A minibinder against a dual specificity protein phosphatase

The starting design was an 85-residue minibinder that laid its beta strands and nearby loops against a largely helical patch of a dual specificity protein phosphatase. All structures and changes in binding described here were computed, not measured.

Target sequence: MSYTSKLPASWNDTPPPRKENRADLTKHRVTHILNAAHSKRGVEPDIYECMEITYMGIEAHDPCGFDMSVNFRAAADFIHRALSRGGKVLVHCHVGVSRSATLVLAYLMLKHNLSLVEAICAVKQNRGVFPNRGFLRQLIRLDGQLFGKH

Starting binder sequence: MSEYKEVLAIILLGDVFVLVSKDGDGFLVDIISKDDKEVEEFYAKNFEEFWSKLEEFGKDNGFSFDESDFETIEELKEFFLNYNQ

The predicted pose of the binder on its target:
Amino acid sequence: MSYTSKLPASWNDTPPPRKENRADLTKHRVTHILNAAHSKRGVEPDIYECMEITYMGIEAHDPCGFDMSVNFRAAADFIHRALSRGGKVLVHCHVGVSRSATLVLAYLMLKHNLSLVEAICAVKQNRGVFPNRGFLRQLIRLDGQLFGKH
Amino acid sequence: MSEYKEVLAIILLGDVFVLVSKDGDGFLVDIISKDDKEVEEFYAKNFEEFWSKLEEFGKDNGFSFDESDFETIEELKEFFLNYNQ
Repeated sequence: MSYTSKLPASWNDTPPPRKENRADLTKHRVTHILNAAHSKRGVEPDIYECMEITYMGIEAHDPCGFDMSVNFRAAADFIHRALSRGGKVLVHCHVGVSRSATLVLAYLMLKHNLSLVEAICAVKQNRGVFPNRGFLRQLIRLDGQLFGKH
Repeated sequence: MSEYKEVLAIILLGDVFVLVSKDGDGFLVDIISKDDKEVEEFYAKNFEEFWSKLEEFGKDNGFSFDESDFETIEELKEFFLNYNQ
């Protein structure tokens, strides 16, 4: 079965323009944004509130050793709630794809009972999916927690 | 401190994940078991070296594979070609 309808918008379309693109968010009817690279100096929350877009920011970093796993369930809940209500969710990290890919994979594993391998295959049908080594190992641990025989 | 390497491909191969990252003028390859108990790492400057070392790993761990086991093998070959001239 295809998982295209269960994927966030940013994982089945071209990336947005370089600037924050309010016109594209409106055009594509984005209702929810999960920013995996939230910055305390950013102004994204104020802009999105004005557009009635539900926003979740995670201050995740790309360096090896950052513990993304503490965010897996909250991010999965956010994505799942948005999509279950008929919303359209943009999941991004501004530069690169490692952080956002990791959260999308965790979402599929937690909310659709996919193994890590199944989740990777489901997303690769639409675009490349490349968690960094540290994040991949964290996803492997999640897979063991969810589907391990011990 | 270890720095993030740009991951360019993840290959699903039997009981392992094969992670290919850009590293200088070549590629860093991490082989991670699905239970995270065995981790191997090697450098490869081109596809031939990557394939040779990957086959050696398979022999050392009691499994074999060929190019037909990879759905994206042609994309991977082009990838190595584009990054390594």

The binder's V7 rested on the target's F130, its F17 on L116 and I140, its L19 on R133, and its I32 on R137 and I140. Its acidic residues formed salt bridges with target arginines: D30 and E41 with R133, and D36 with R137 and R141. Throughout, residues numbered above 100 belong to the target, and the others to the binder unless stated otherwise. Each trial altered the best design so far, called the current lead.

Trial 1 combined I32M, in the third strand, with T72K, in the second helix. Predicted binding surpassed that of the starting design. M32 covered R137 and I140 as isoleucine had, while position 72 stayed out of steady contact. Nearby, L19 moved from R133 to L136, and K34 gained a salt bridge with D143. The flexible methionine may have let the sheet settle differently, though neither change was tested alone. Both were carried forward.

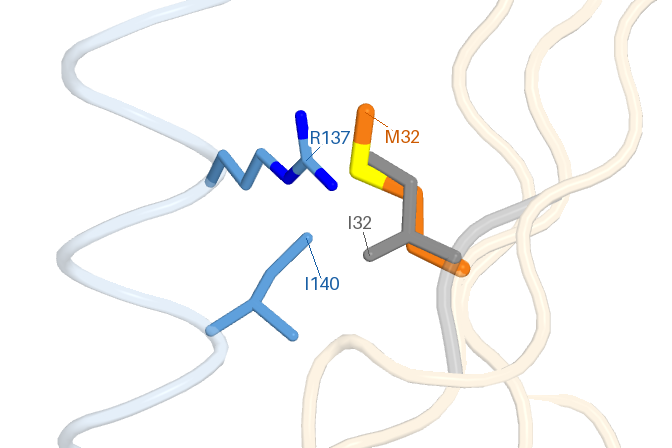
I32M beside target R137 and I140, with the old binder laid onto the new pose; the old side chain is gray, the new one orange and target residues blue. These views use one predicted model apiece and draw its polar contacts as dashes; the discussion ignores those that don't recur across predictions.

Trial 2 tried L12M in the first strand and D30N in the third. The pair was predicted to hurt binding severely, and no reliable pose emerged. L12 had only grazed V117, whereas D30 had formed a salt bridge with R133. Asparagine keeps aspartate's size but lacks its charge, making D30N the likelier cause. Neither change was kept.

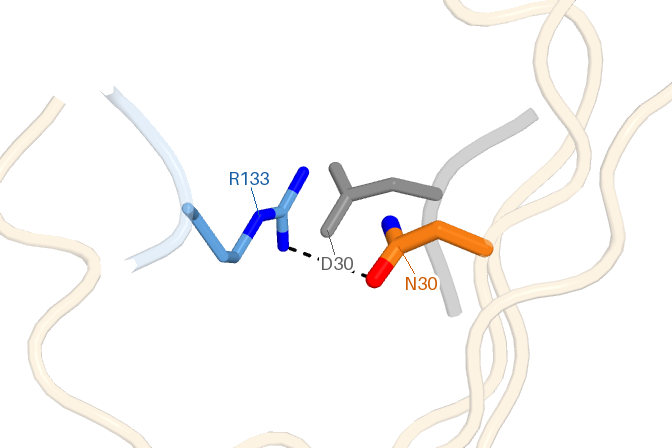
D30N and target R133.

Trial 3 paired I10D, in the first strand, with the loop change K34R. The prediction was a large loss of binding, again without a dependable pose. I10 had lain against I120 and F130, hydrophobic neighbors that offer a carboxylate nothing in exchange for its lost water. Arginine preserved the charge with which K34 had engaged D143, so suspicion fell on I10D. The current lead stood.

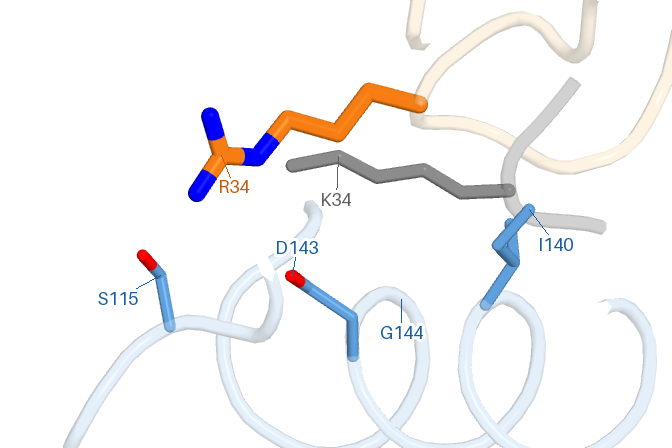
K34R with target S115, I140, D143 and G144.

Trial 4 introduced L8Q in the first strand along with M32Q. Modelled with the target, this variant appeared to be a weaker binder. Position 8 merely brushed F130 with either side chain. Q32 still lay on R137 and I140 and added a hydrogen bond to the R137 backbone, but a polar amide may have been a poorer cover for I140 than methionine. The variant was set aside.

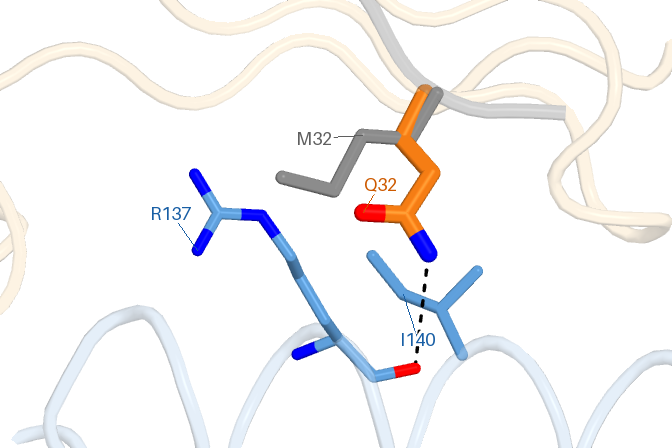
M32Q with target R137 and I140.

Trial 5 tested I10V together with K34R. The variant was predicted to bind more tightly than the current lead. V10 retained I120 and F130 and also touched L136, while R34 kept lysine's salt bridge with D143 and its contact with G144. Since trial 3 also contained K34R, the contrast isolated position 10, where valine was far preferable to aspartate. Both changes entered the lead.

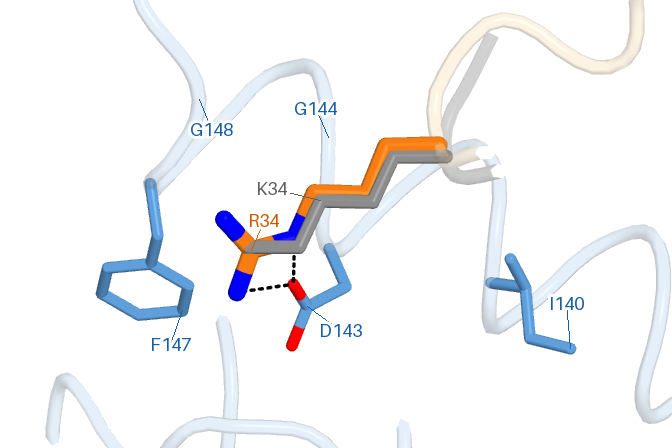
K34R among target I140, D143, G144, F147 and G148.

Trial 6 made R34D and, in the fourth strand, V39S. Computed binding trailed that of the current lead. D34 lay against R141 and no longer paired with D143, which would be expected to repel it. Position 39 remained marginal to the interface. The binder shifted, V7 leaving R133 and L136 and V10 leaving F130, and new contacts from L19 and M32 apparently did not compensate. Both changes were dropped.

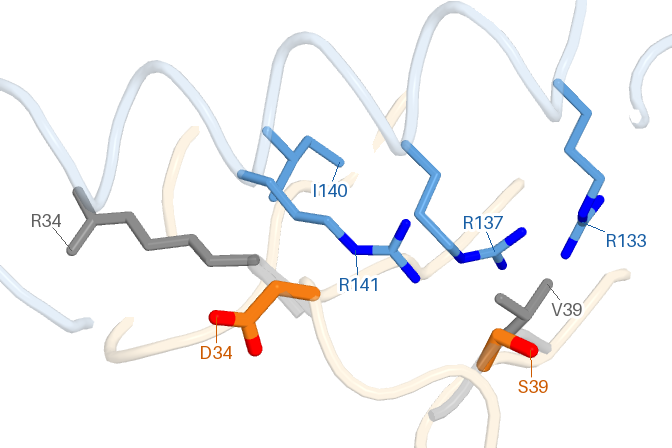
R34D and V39S with target R133, R137, I140 and R141, the old binder laid onto the new pose.

Trial 7 brought together V10I and R34L. These were expected to harm binding greatly, and the complex could not be modelled with confidence. Isoleucine had been accommodated at position 10 in earlier leads, so R34L was the more plausible cause: leucine can offer D143 neither a charge nor a hydrogen bond. The lead was unchanged.

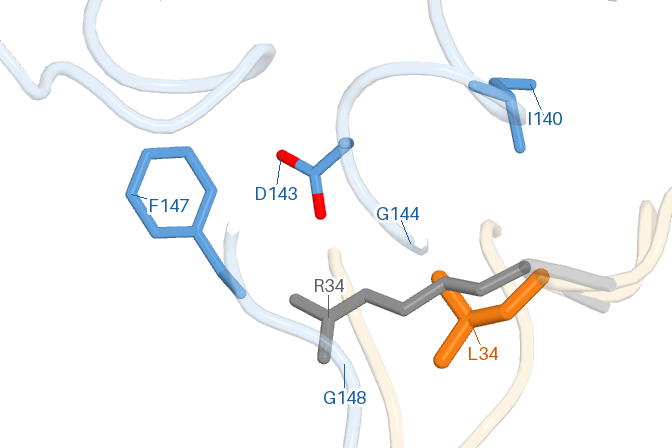
R34L near target I140, D143, G144, F147 and G148.

Trial 8 examined V10Y with the loop change D36W. The predicted result was a steep reduction in binding, with no trustworthy pose. Tyrosine may have been too large for valine's place among I120, F130 and L136, and tryptophan removed the charge that had paired D36 with R137. Either could have been responsible, and neither was retained.

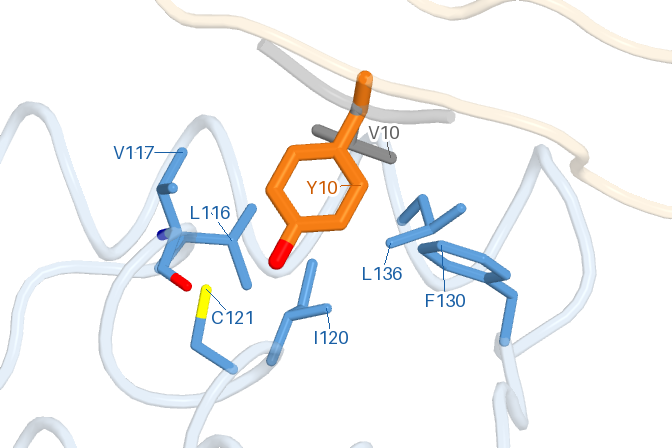
V10Y with target L116, V117, I120, C121, F130 and L136, the variant laid onto the earlier design's pose.

Trial 9 combined E3D, near the amino terminus, with R34N. In the modelled complex, this variant seemed the stronger binder. D3 made only glancing contacts, around N132 and R133. N34 exchanged the salt bridge for hydrogen bonds to D143 and the G148 backbone, and lay against I140 and G144. L12 and F17 also gained H150, and M32 gained R141. A shorter polar side chain may have allowed a closer fit here, although E3D could have contributed. This became the current lead.

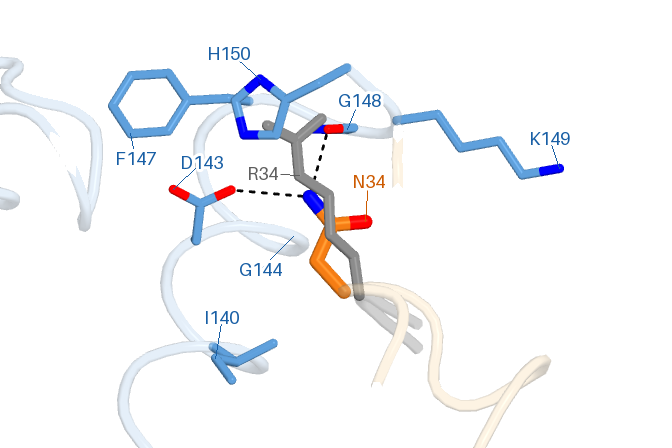
R34N with target I140, D143, G144, F147, G148, K149 and H150.

Trial 10 put A9T in the first strand and E41I in the fourth. The variant was predicted to bind more loosely. Position 9 lost a faint contact with F130, and I41 only skimmed R133, where glutamate had formed a salt bridge. The binder moved, with Y4 settling onto F130, R133 and L136 as V7 and V10 gave up contacts there. The missing charge was a reasonable explanation, and the pair was discarded.

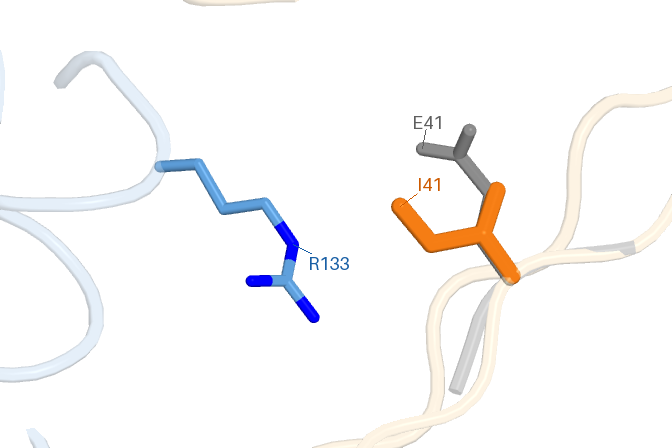
E41I and target R133, with the old binder laid onto the new pose.

Trial 11 paired F17M, in the second strand, with M32V. Predicted binding fell far behind that of the current lead. F17 had spanned L116, V117, I140, D143 and H150; methionine kept L116 and I140 but traded the rest for I120 and L136. V32 gave up R137 and R141, and the pose shifted, displacing V7 and V10. Shrinking both side chains probably deprived the sheet of its seating. Neither change was adopted.

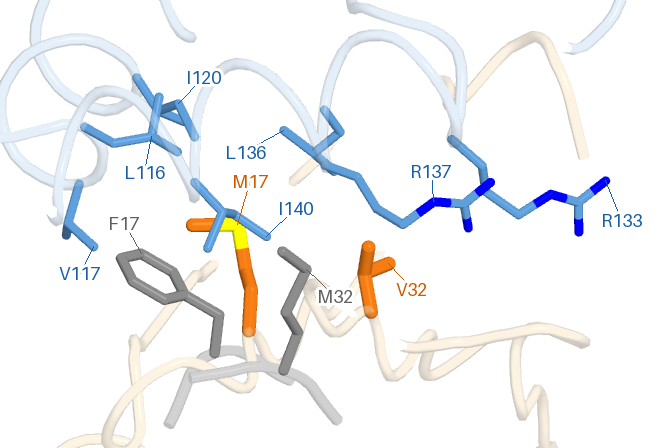
F17M and M32V with target L116, V117, I120, R133, L136, R137 and I140.

Trial 12 tested M1I, at the amino terminus, with F17E. The changes were predicted to damage binding badly, leaving no credible pose. M1 had made no lasting contact, which pointed to F17E. It replaced a broad aromatic ring with a negative charge beside hydrophobic L116, V117 and I140 and acidic D143. The lead stayed as it was.

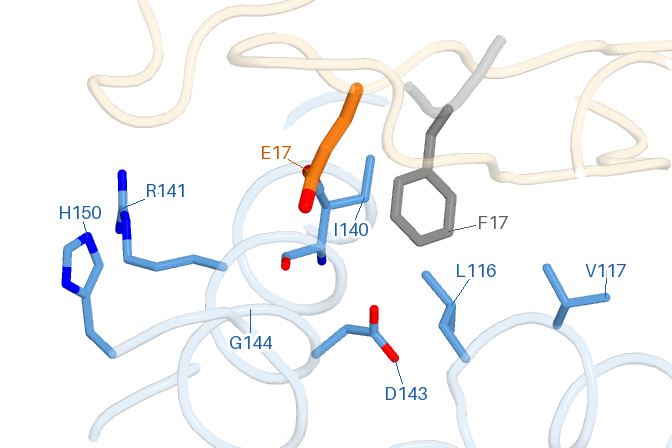
F17E near target L116, V117, I140, R141, D143, G144 and H150.

Trial 13 joined M32V to S33R in the adjoining loop. The calculation indicated reduced binding. Position 33 hardly met I140 either way, while V32 held I140 but lost R137 and R141. N34 also lost I140 and its hydrogen bond to D143, and F17 lost H150. Valine seemed too short to fill methionine's role, though S33R might have disturbed the loop. The variant was not kept.

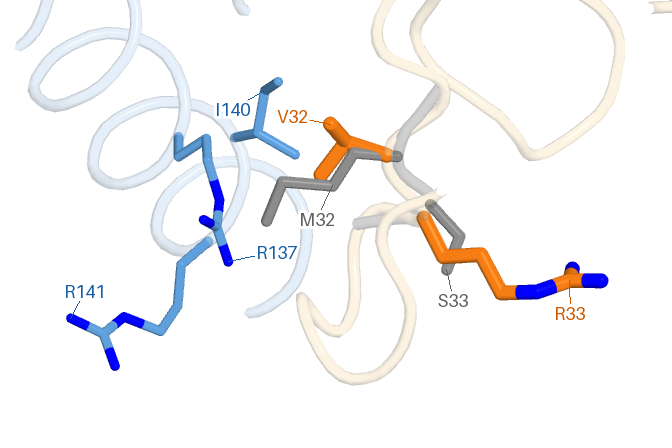
M32V and S33R with target R137, I140 and R141.

Trial 14 made L19I in the second strand and F80M in the second helix. As modelled, the variant was apparently a stronger binder. I19 kept leucine's contact with L136 and added I140, whereas position 80 had no regular contact before or after. Beta-branched isoleucine suits a strand, and its wider coverage offered the simplest explanation, though an indirect effect of F80M remained possible. Both were carried forward.

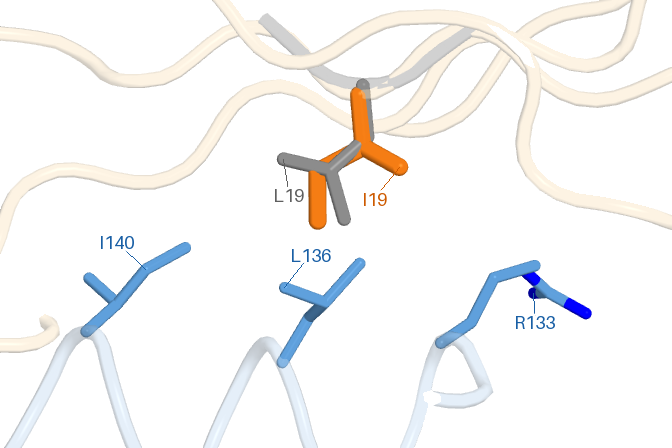
L19I with target R133, L136 and I140.

Trial 15 tried L12R with D30E. The variant was expected to bind less tightly than the current lead. R12 left H150 for a salt bridge with D143, and the longer E30 paired with R137 as well as R133. Meanwhile F17 lost H150, N34 its hydrogen bond to G148, and D35 its packing against K149. The added salt bridges apparently did not repay this loosening at the target's carboxyl end. Both changes were dropped.

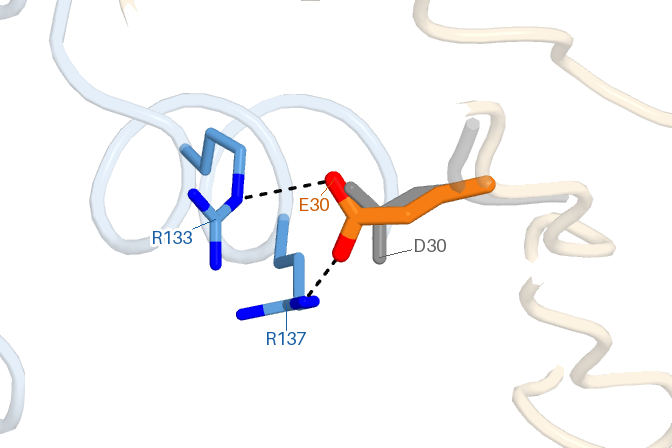
D30E with target R133 and R137.

Trial 16 combined M32V with N34R. Modelled binding fell short of the current lead's. V32 again touched only I140. R34 restored the salt bridge with D143 but lacked asparagine's packing and its hydrogen bond to G148, and L12 and F17 both left H150, although D36 regained R137. This was consistent with a preference for M32 and N34, without separating their effects. The lead was retained.

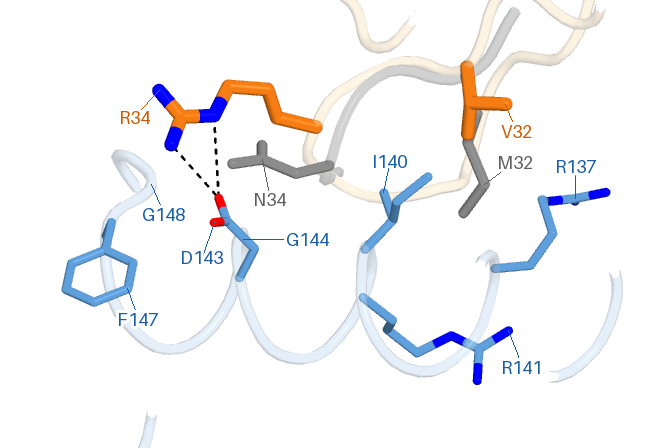
N34R and M32V with target R137, I140, R141, D143, G144, F147 and G148.

Trial 17 paired the loop change V7I with D30N. Binding was predicted to suffer heavily. I7 left F130 and R133 for I120, kept L136, and formed hydrogen bonds through its backbone to K124 and V129. N30 scarcely reached R133, and I19, L28 and M32 each lost packing. D30N had now accompanied large predicted losses with different partners, strengthening the inference that its missing charge mattered. Neither change was kept.

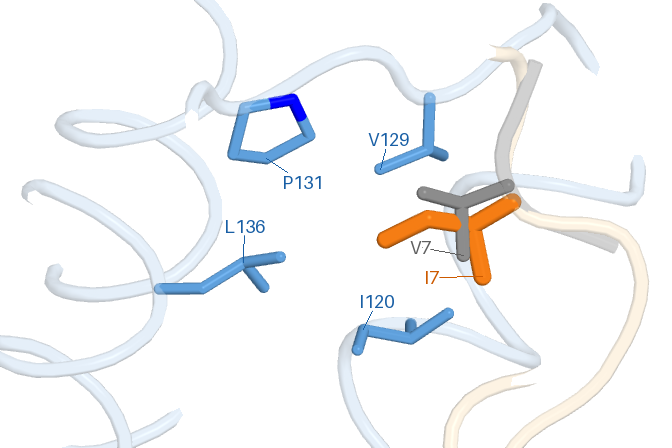
V7I with target I120, V129, P131 and L136, the old binder laid onto the new pose.

Trial 18 introduced D15E in a loop and F47Y in the first helix. The prediction was essentially no change in binding. D15 had lightly touched K149 and H150; the longer E15 formed a salt bridge with K149 and rested on H150. However, D35 lost its own salt bridge with K149, so one pairing may simply have replaced another. Position 47 stayed clear of the target, and the current lead remained.

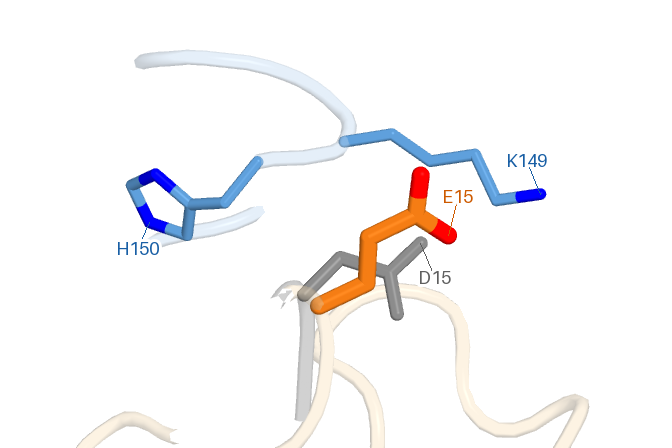
D15E with target K149 and H150.

Trial 19 tested V7A with S33I. The variant appeared a far weaker binder in the modelling, which found no convincing pose. Alanine removed the branches with which V7 had met F130, R133 and L136. S33 had been at the fringe of I140, so V7A seemed the likelier cause, although isoleucine could have strained the loop. Both changes were discarded.

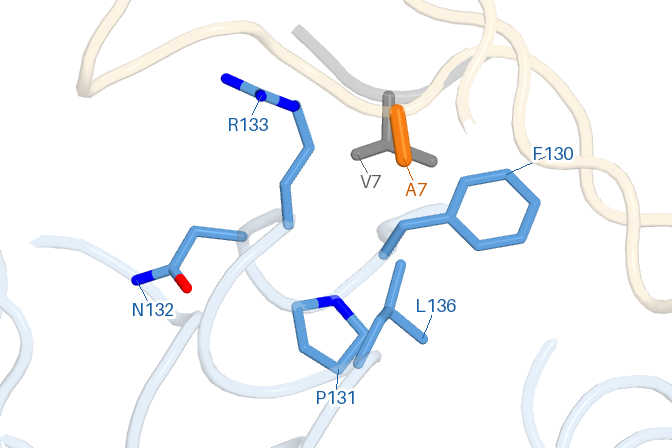
V7A with target F130, P131, N132, R133 and L136, the variant laid onto the earlier design's pose.

The best design overall was that of trial 14, which differed from the start by E3D, I10V, L19I, I32M, K34N, T72K and F80M. It was predicted to bind far better than the starting design, with a confidently modelled interface.

Final binder sequence: MSDYKEVLAVILLGDVFVIVSKDGDGFLVDIMSNDDKEVEEFYAKNFEEFWSKLEEFGKDNGFSFDESDFEKIEELKEFMLNYNQ

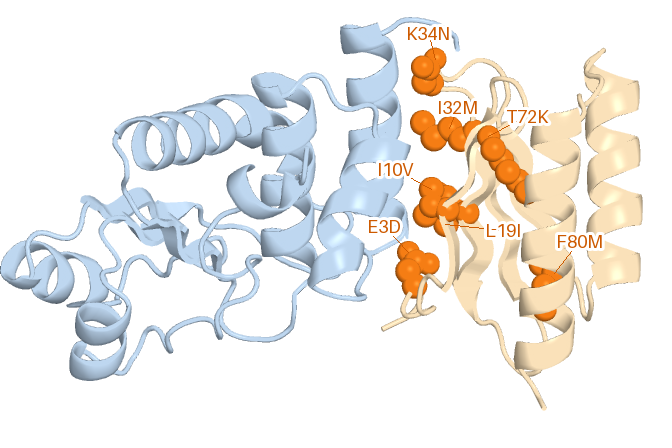
The whole final complex, with the target pale blue, the binder pale orange and side chains that differ from the start as orange spheres.

Because changes came in pairs, most individual preferences remained inferences. At the center, the predictions favored well-fitted hydrophobic side chains: valines at binder positions 7 and 10 against F130 and L136, phenylalanine at 17 over L116, V117 and I140, isoleucine at 19 between L136 and I140, and methionine at 32 reaching across R137, I140 and R141. Around these, they favored acids facing the target's basic residues, especially D30 and E41 at R133, with D36 at R141 and D35 at K149. Near the target's carboxyl end, they favored L12 against H150 and a compact hydrogen-bond donor, N34, for D143 and the G148 backbone.

The predictions argued against acids at positions 10, 17 or 34, a bulky ring at 10, leucine at 34, smaller side chains at 7, 17 or 32, and removing the charges facing R133. Extra salt bridges or hydrogen bonds brought no predicted gain in variants that gave up the existing close fit.